Fitting an antibody to a death-on-curing family toxin

How does an antibody grip a surface that mixes charged helices with an exposed loop? Lysines and glutamates need polar partners, nearby rings and aliphatic side chains offer places to pack, and any backbone group that loses its water needs a replacement hydrogen bond. That is the problem at this site on a type II toxin-antitoxin system death-on-curing family toxin from a Candidatus Aenigmatarchaeota archaeon.

Target sequence: MKIEYPSVDDIINANKKAVELLRATKAEKHEILAPKYKIEEIIEKAKGCEGSIKKKAAFLLVEINRKHLFASANKRTSFLVSADFLLANEGKIPLKRKEDVKFLIEIREGKRDLEEVIRWLDG

Starting antibody Fv: VH: EVKLVESGGGLVKPGGSLKLSCAASGFTLRDYDMSWVRQTADKRLEWVASISLLDKTYYSGSVKGRFTISRDIARNILYLQMSSLRSEDTAMYYCARAFGLALILDYWGQGTLVTVSA VL: DVVVTQTPLSLPVSLGDQASISCRSSQSLKFGFGHNFLEWYLQKPGQSPKLLIYKASNRASGVPDRFSGSGSGTDFTLKISRVEAEDLGVYYCFQSYEPPLTFGGGTKLEIK

Computed backbone of the complex, before any changes:
């Protein structure tokens, strides 16, 4: 019954994985731009958010994607954090496809609302 | 041009209330964290309160429970509701915009003076 | 709470001198890969404070290169390589590392 949320270290480690393991351009580096309490702010808001596990996952994805907490790989980091959250709390992760990168860009540009992100995480 | 204009300062008795306003132009409050900082007559600067884009509020220990920071995104106005005012709250109150991903204050208004005196 | 302490409190100089101001933090302001969350502000007479240096060593837009910040962890320094009349005022360090956010007590840069 208890929801498992990411720690600050989990979010930082997700960026490390995104830069080092999943996909990197030559210039990408694992570098944290925000102080710890700004990352904690996102986690605290996710805990305080009313709603489903998927709504909380969508919140984490949107906020990490938009906030530019890291020098590189913010989009991939937001996906890894939200996917890990879904895996821990619902036992499944969303499919990864080429169109998913475009969707992540549109989230950052403010072109997608939370309901669209929730539906996207289902598929 | 980024501009911050504070208003609402004045003379108030101890225990009284005031509401400060900060009109922002040249940017939208939707995109930046905001802060209040005060300066006492001895020139010391004190951070008072901040509000993040996620509506997380932060307060100094000296004002917590007495002051409330808030914002109206549609009108582009930052507020500081002050209550239970004390003589030590006498200061010039500055509105400031946060830069980047931290509460780094890159633009400051000219301030509004609050005097708490019997 | 994080306490930042400035020295000296007053710094008399002649124009053209180098000036150096110290800020010491009660705990490390470093997070991540070497970012130090310490700022420097200048308040000229009759004006609001203005950002000079952010994250210990980065000059804000429009700040002359005679201003430089250095230091890491707990010990930070602001240097002015050749003081000009427009540099006079009160300098403050500020930690943006964690709430409650705190200013140093200020250093008044003034003519001898």
């Amino acid at each position: 019954m208890k929801i498992e949320y990411p720690s600050v270290d989990d979010i930082i480690n997700a960026n490390k994985k995104a830069v080092e393991l999943l996909r990197a351009t030559k210039a990408e580096k694992h570098e944290i731009l925000a102080p710890k309490y700004k990352i904690e702010e996102i986690i605290e808001k996710a805990k305080g958010c009313e709603g489903s596990i998927k709504k909380k996952a969508a919140f984490l994805l949107v906020e990490i994607n938009r906030k530019h907490l890291f020098a590189s790989a913010n989009k991939r980091t937001s996906f890894l954090v939200s996917a890990d959250f879904l895996l821990a709390n619902e036992g499944k992760i969303p499919l990864k496809r080429k169109e998913d990168v475009k969707f992540l860009i549109e989230i950052r540009e403010g072109k997608r609302d939370l309901e669209e992100v929730i539906r996207w995480l289902d598929g | 041009e980024v501009k911050l204009v504070e208003s609402g300062g004045g003379l108030v008795k101890p225990g009284g209330s005031l509401k400060l306003s900060c009109a922002a132009s040249g940017f939208t409050l939707r995109d930046y964290d905001m802060s209040w900082v005060r300066q006492t007559a001895d020139k010391r600067l004190e951070w008072v309160a901040s509000i993040s884009l996620l509506d997380k509020t932060y307060y100094s220990g000296s004002v917590k429970g007495r002051f409330t920071i808030s914002r109206d995104i549609a009108r582009n106005i930052l507020y500081l509701q002050m209550s239970s005012l004390r003589s030590e709250d006498t200061a010039m109150y500055y509105c400031a915009r946060a830069f980047g991903l931290a509460l780094i204050l890159d633009y400051w208004g000219q301030g509004t003076l609050v005097t708490v005196s019997a | 709470d994080v306490v930042v302490t400035q020295t000296p409190l007053s710094l008399p100089v002649s124009l053209g001198d180098q000036a150096s101001i110290s800020c010491r933090s009660s705990q490390s302001l470093k997070f991540g890969f070497g970012h130090n969350f310490l700022e420097w502000y200048l308040q000229k007479p009759g004006q609001s404070p203005k950002l000079l240096i952010y994250k210990a060593s980065n000059r804000a837009s429009g700040v002359p290169d005679r201003f430089s910040g250095s230091g890491s962890g707990t010990d930070f320094t602001l240097k002015i390589s050749r003081v000009e009349a427009e540099d006079l005022g009160v300098y403050y360090c500020f930690q943006s590392y964690e709430p409650p956010l705190t200013f140093g007590g200020g250093t008044k840069l003034e003519i001898k």

All structures and binding effects here are computed, and it would take experiments to confirm them. The prefixes H: and L: mark the antibody's heavy and light chains, each numbered sequentially, and target residues have no prefix. The starting design is the first lead, and a variant's mutations carry forward only if it replaces the current lead.

1. H:L101M/L:E98Y changes a CDR-H3 leucine that rests against L33, A34, H68 and L69, and a CDR-L3 glutamate that grazes Y37. The variant comes out behind in the prediction. It has no reliable pose, so contacts cannot show whether the flexible methionine or the bulky tyrosine is responsible.

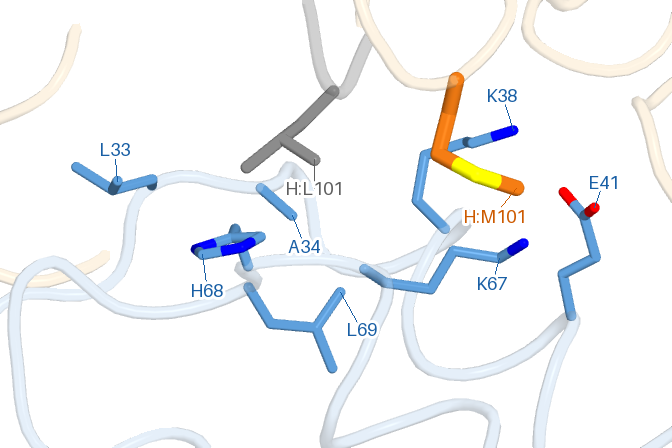
H:L101M overlaid on the lead's pose near L33, A34, H68 and L69, with the old side chain gray, the new one orange and target residues blue. The close-ups each come from a single predicted structure, whose polar contacts are dashed; only those that persist from model to model count as bonds in the text.

2. H:L53T replaces a CDR-H2 leucine that only brushes K67. The modelled interface improves, and this becomes the current lead. Threonine hydrogen-bonds to K67, which probably explains the gain: its hydroxyl gives the lysine a polar partner that leucine cannot supply.

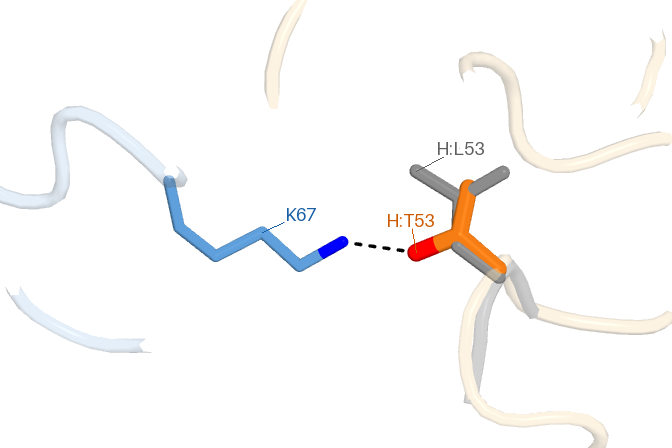
H:L53T beside K67.

3. L:P99F puts phenylalanine where a CDR-L3 proline lies against Y37. It scores far below the current lead, and its placement is uncertain. Proline is compact and restrains the backbone, so the larger ring may crowd Y37 while the loop loses its shape.

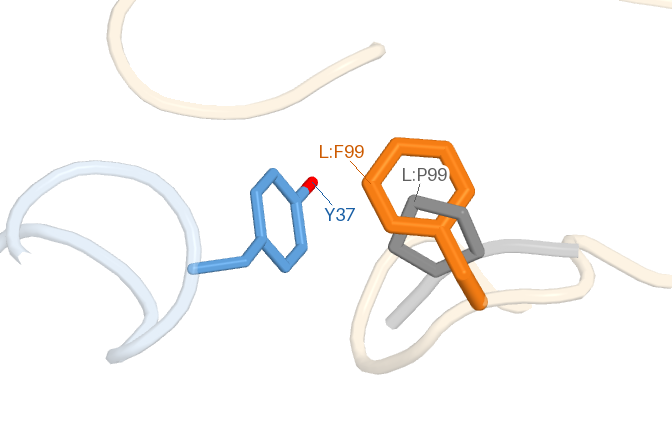
L:P99F beside Y37.

4. H:D33N/H:L101I alters the CDR-H1 aspartate that forms a salt bridge with K38, along with the leucine contacting A34, H68 and L69. The modelled interface deteriorates sharply, leaving no dependable pose. Removing the charge opposite K38 is a plausible cost, but isoleucine's branching near the backbone could also matter.

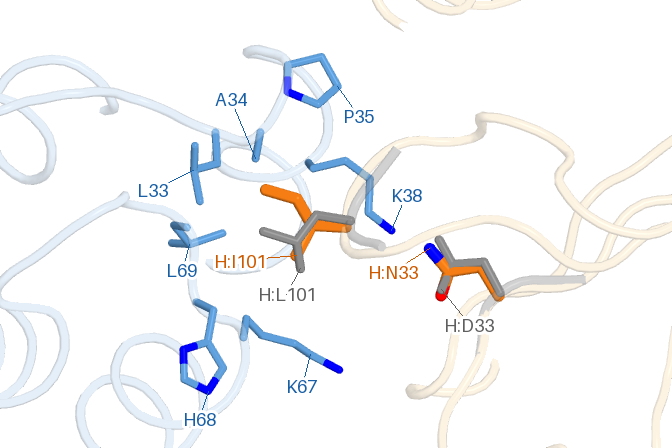
H:L101I and H:D33N overlaid on the lead's pose near A34, K38, H68 and L69.

5. H:D31E/H:Y58S/L:Y97I spans three loops. In CDR-H1, H:D31 has no lasting target contact; in CDR-H2, H:Y58 packs against Y37 and hydrogen-bonds to E41; in CDR-L3, L:Y97 skims P35 and Y37. The variant comes out far behind in the prediction and cannot be placed reliably. H:Y58 has the most contact to lose, which makes it the main suspect, though the effects are not separated.

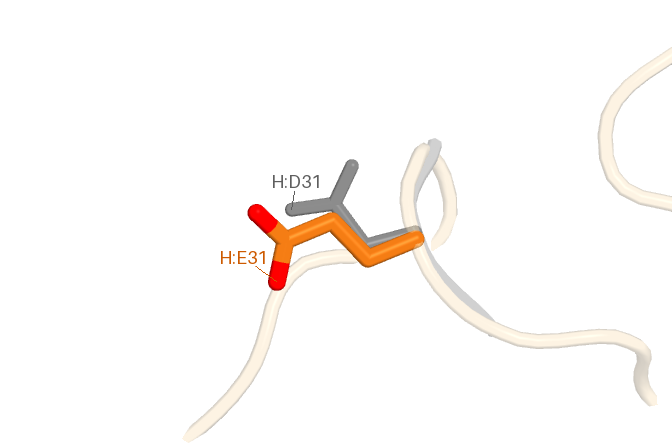
H:D31E overlaid on the lead's pose, with no target residue close enough to draw.

6. H:Y58R changes only that tyrosine, the partner of Y37 and E41. It scores far below the current lead, with no trustworthy pose. Arginine could in principle pair with E41 or E44, but a flexible cation appears to be a poor substitute for a flat ring carrying a hydrogen-bonding group.

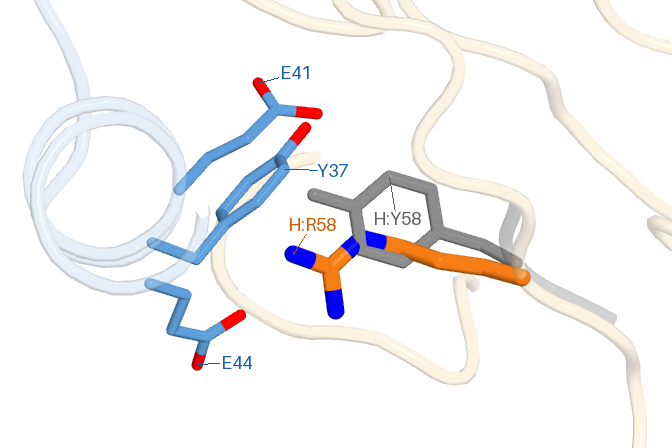
H:Y58R with Y37, E41 and E44.

7. H:A102G/L:F37Y trims a CDR-H3 alanine that touches P35 and adds a hydroxyl to a CDR-L1 phenylalanine covering A34 and P35. The modelled interface deteriorates. Tyrosine keeps P35 and hydrogen-bonds to the L33 backbone but gives up A34, while glycine merely grazes Y37 and K38. The lost packing may outweigh the added bond.

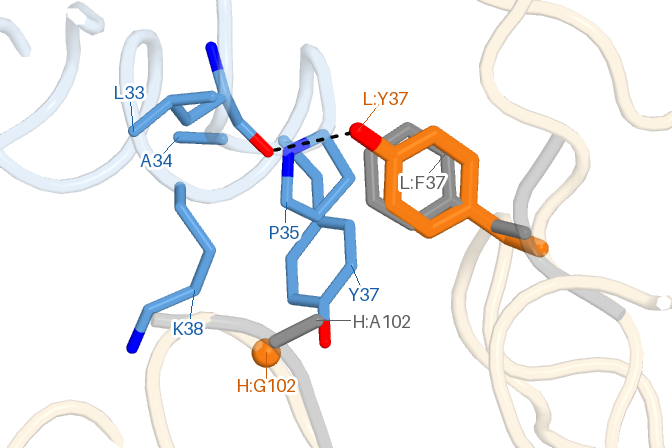
L:F37Y and H:A102G around L33, A34, P35, Y37 and K38.

8. L:F37I exchanges the same ring over A34 and P35 for a branched aliphatic side chain. The prediction puts it far behind, without settling on a pose. Both residues are hydrophobic, so phenylalanine's reach and flat face are probably what suit this loop.

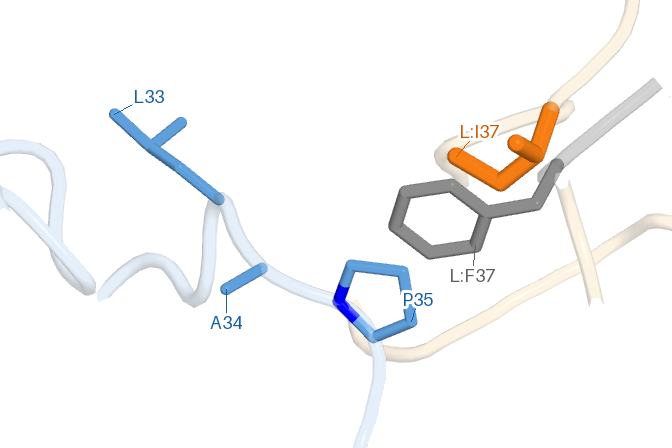
L:F37I beside L33, A34 and P35.

9. L:F31D swaps in aspartate for the CDR-L1 phenylalanine lying across I32, P35 and K36. This variant scores far below the current lead and yields no convincing arrangement. Despite the nearby lysine, the patch seems to call for nonpolar packing, and a carboxylate is costly to pull out of water.

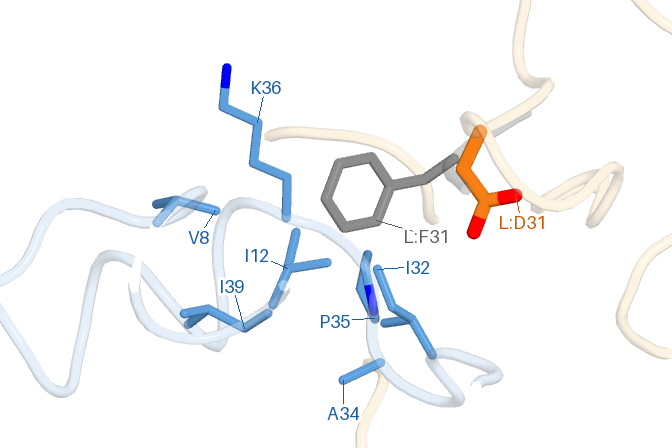
L:F31D among I12, I32, P35 and K36.

10. L:F33N/L:K55F changes a CDR-L1 phenylalanine with no persistent contact in the current lead, and a CDR-L2 lysine that hydrogen-bonds to the L33 backbone. The pair comes out ahead in the prediction and is carried forward. Asparagine hydrogen-bonds to the backbone of H30 and I32, while L:F55 only brushes L33. Elsewhere, L:F31 reaches I12, L:H35 shifts its packing from E31 to L33, and H:L103 leaves Y37. An amide matched to exposed backbone is a likely benefit, although neither mutation is tested alone.

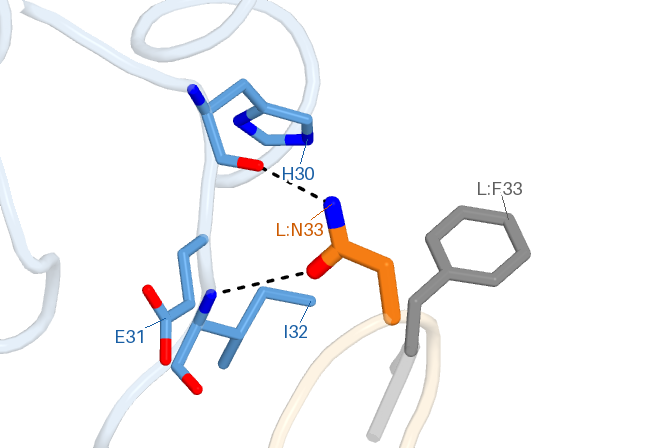
L:F33N with H30, E31 and I32.

11. H:Y58M/H:A102M/L:H35A replaces the tyrosine at Y37 and E41, the alanine at P35, and a CDR-L1 histidine that hydrogen-bonds to E31 and touches L33. The modelled interface deteriorates greatly. The antibody now sits differently, with H:M58 grazing L21, H:M102 grazing L80, and L:A35 contacting D84, partly through a backbone hydrogen bond. Disturbing helix and loop contacts together may leave too little to hold the original pose.

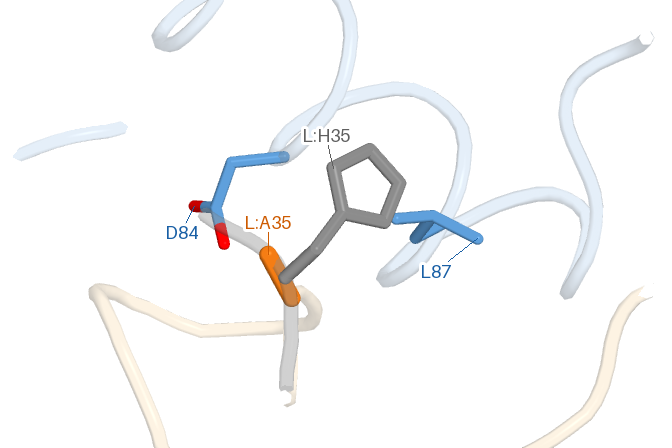
L:H35A near D84 and L87, with the lead overlaid on the variant's pose.

12. H:D33Q/H:L54Y changes the salt-bridge partner of K38 and a CDR-H2 leucine nestled among E41, I42, K45, F59 and E63. It scores below the current lead. Glutamine holds K38 by a hydrogen bond only. Tyrosine hydrogen-bonds to E63 and touches K67, but loses I42 and the backbone hydrogen bond to K45, while H:L101 loses H68. The missing charge, a poorer fit in the hollow, or both could be responsible.

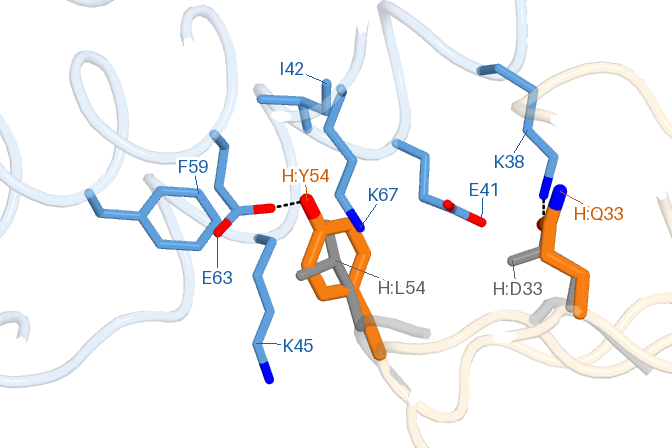
H:L54Y and H:D33Q with K38, I42, K45, F59 and E63.

13. H:K56Y/H:Y58H/H:A102W alters a CDR-H2 lysine that lies along E41 and forms a salt bridge with E44, plus the tyrosine at Y37 and E41 and the alanine at P35. The result falls far behind in the prediction. Histidine preserves the tyrosine's contacts, but H:Y56 keeps only E41. Tryptophan trades P35 for L33, A34, K38 and H68, and H:L101 loses A34. The broken salt bridge and crowding in CDR-H3 are both plausible causes.

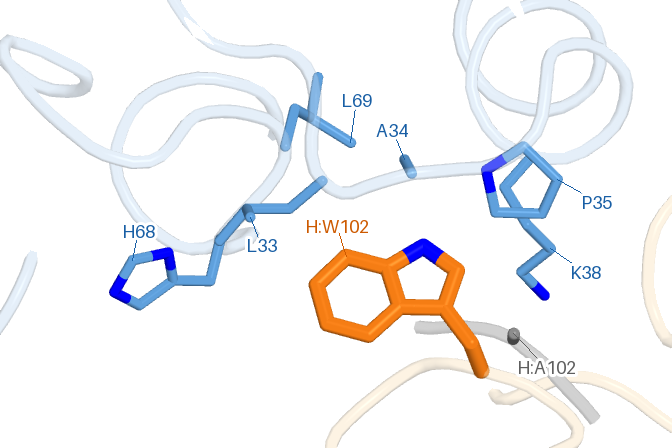
H:A102W among L33, A34, P35, K38 and H68.

14. H:L101N/L:S96N/L:E98Q introduces amides in place of the leucine against A34, K67, H68 and L69 and two CDR-L3 residues at the fringe of Y37. The modelled interface improves, and all three mutations join the current lead. H:N101 keeps A34 and hydrogen-bonds to the backbone of K67 and H68, while the light-chain pair stays peripheral. L:F37 gains L33, and H:L54 loses E41. The contacts suggest that satisfying target backbone helps, but no variant isolates that effect.

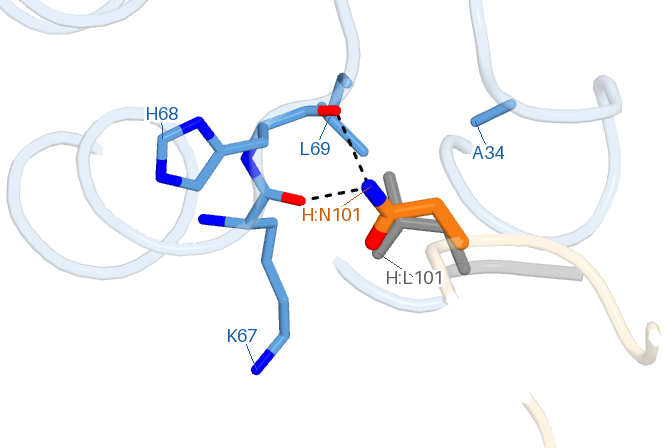
H:L101N with A34, K67, H68 and L69.

15. H:Y58G removes the side chain that spans Y37 and E41. The variant scores below the current lead. Glycine makes no consistent target contact, so the cost probably reflects the missing ring and hydrogen bond, perhaps with added backbone flexibility.

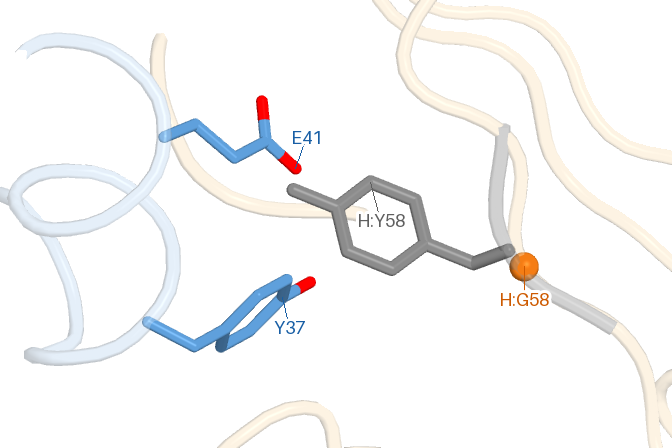
H:Y58G beside Y37 and E41.

16. H:S52Y/H:N101W/L:N33L replaces three small hydrogen-bonding residues: the CDR-H2 serine at E41, the asparagine at the K67 and H68 backbone, and the asparagine at the H30 backbone. In the prediction it comes out far behind. The pose changes, putting H:Y52 on L21, H:W101 on L22, F79 and L80, and L:L33 by E4, Y5, P6, D84 and A88. These more hydrophobic side chains probably fit the original polar niches poorly.

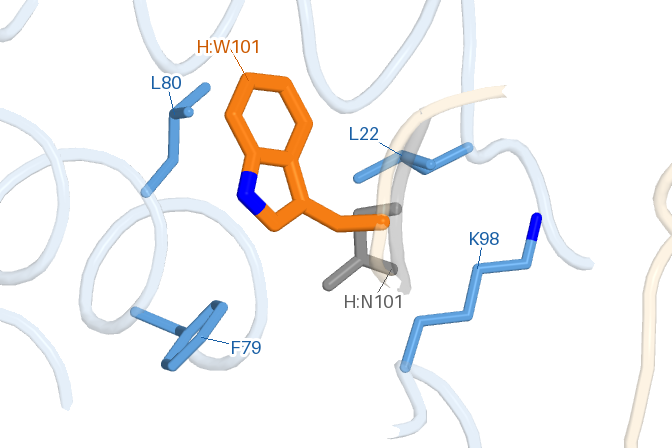
H:N101W near L22, F79, L80 and K98, with the lead overlaid on the variant's pose.

17. L:F31S substitutes serine for the phenylalanine now covering I12, I32, P35 and K36. The modelled interface deteriorates. Serine makes only glancing contact with I32 and K36, and H:L54 loses E63. As with aspartate, a short polar side chain seems unable to cover this patch.

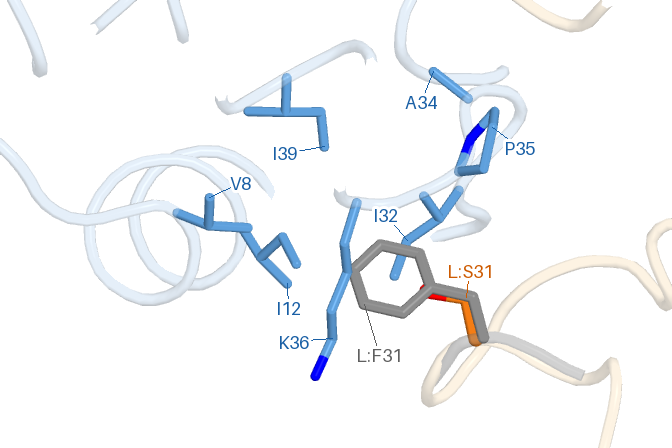
L:F31S among I12, I32, P35 and K36.

The best design overall is variant 14, which has a confidently predicted interface and scores far above the start. It carries H:L53T/H:L101N/L:F33N/L:K55F/L:S96N/L:E98Q.

Final sequence: VH: EVKLVESGGGLVKPGGSLKLSCAASGFTLRDYDMSWVRQTADKRLEWVASISTLDKTYYSGSVKGRFTISRDIARNILYLQMSSLRSEDTAMYYCARAFGNALILDYWGQGTLVTVSA VL: DVVVTQTPLSLPVSLGDQASISCRSSQSLKFGNGHNFLEWYLQKPGQSPKLLIYFASNRASGVPDRFSGSGSGTDFTLKISRVEAEDLGVYYCFQNYQPPLTFGGGTKLEIK

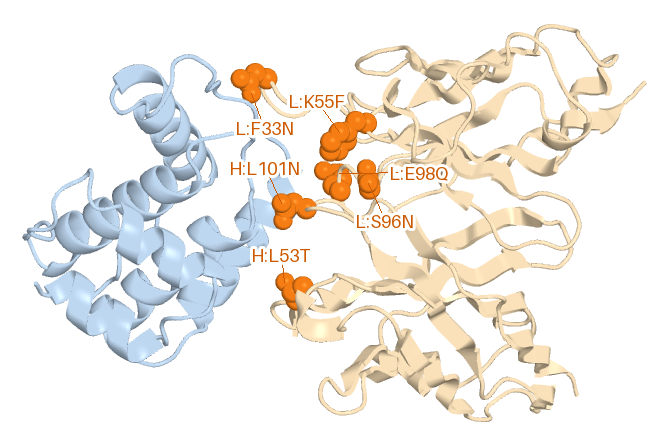
The whole final complex, with the target pale blue, the antibody pale orange and side chains that differ from the start as orange spheres.

For the nonpolar parts of this site, the predictions favor closely matched shapes: phenylalanines at L:31 and L:37 around P35, tyrosine at H:58 spanning Y37 and E41, and proline at L:99 against Y37. Single mutations support each of these. Combined variants also suggest keeping leucine at H:54 and a small alanine at H:102.

For the charged helices, they favor complementary partners: H:D33 for K38, H:K56 for E44, H:S52 for E41 and H:T53 for K67, of which only the last is tested alone. Along the loops, the favored design uses asparagines at H:101 and L:33 to hydrogen-bond to backbone, with L:H35 meeting E31. The predictions argue against stripping the contacting rings, neutralizing the salt bridges, or putting bulky hydrophobic side chains where a small residue already fits.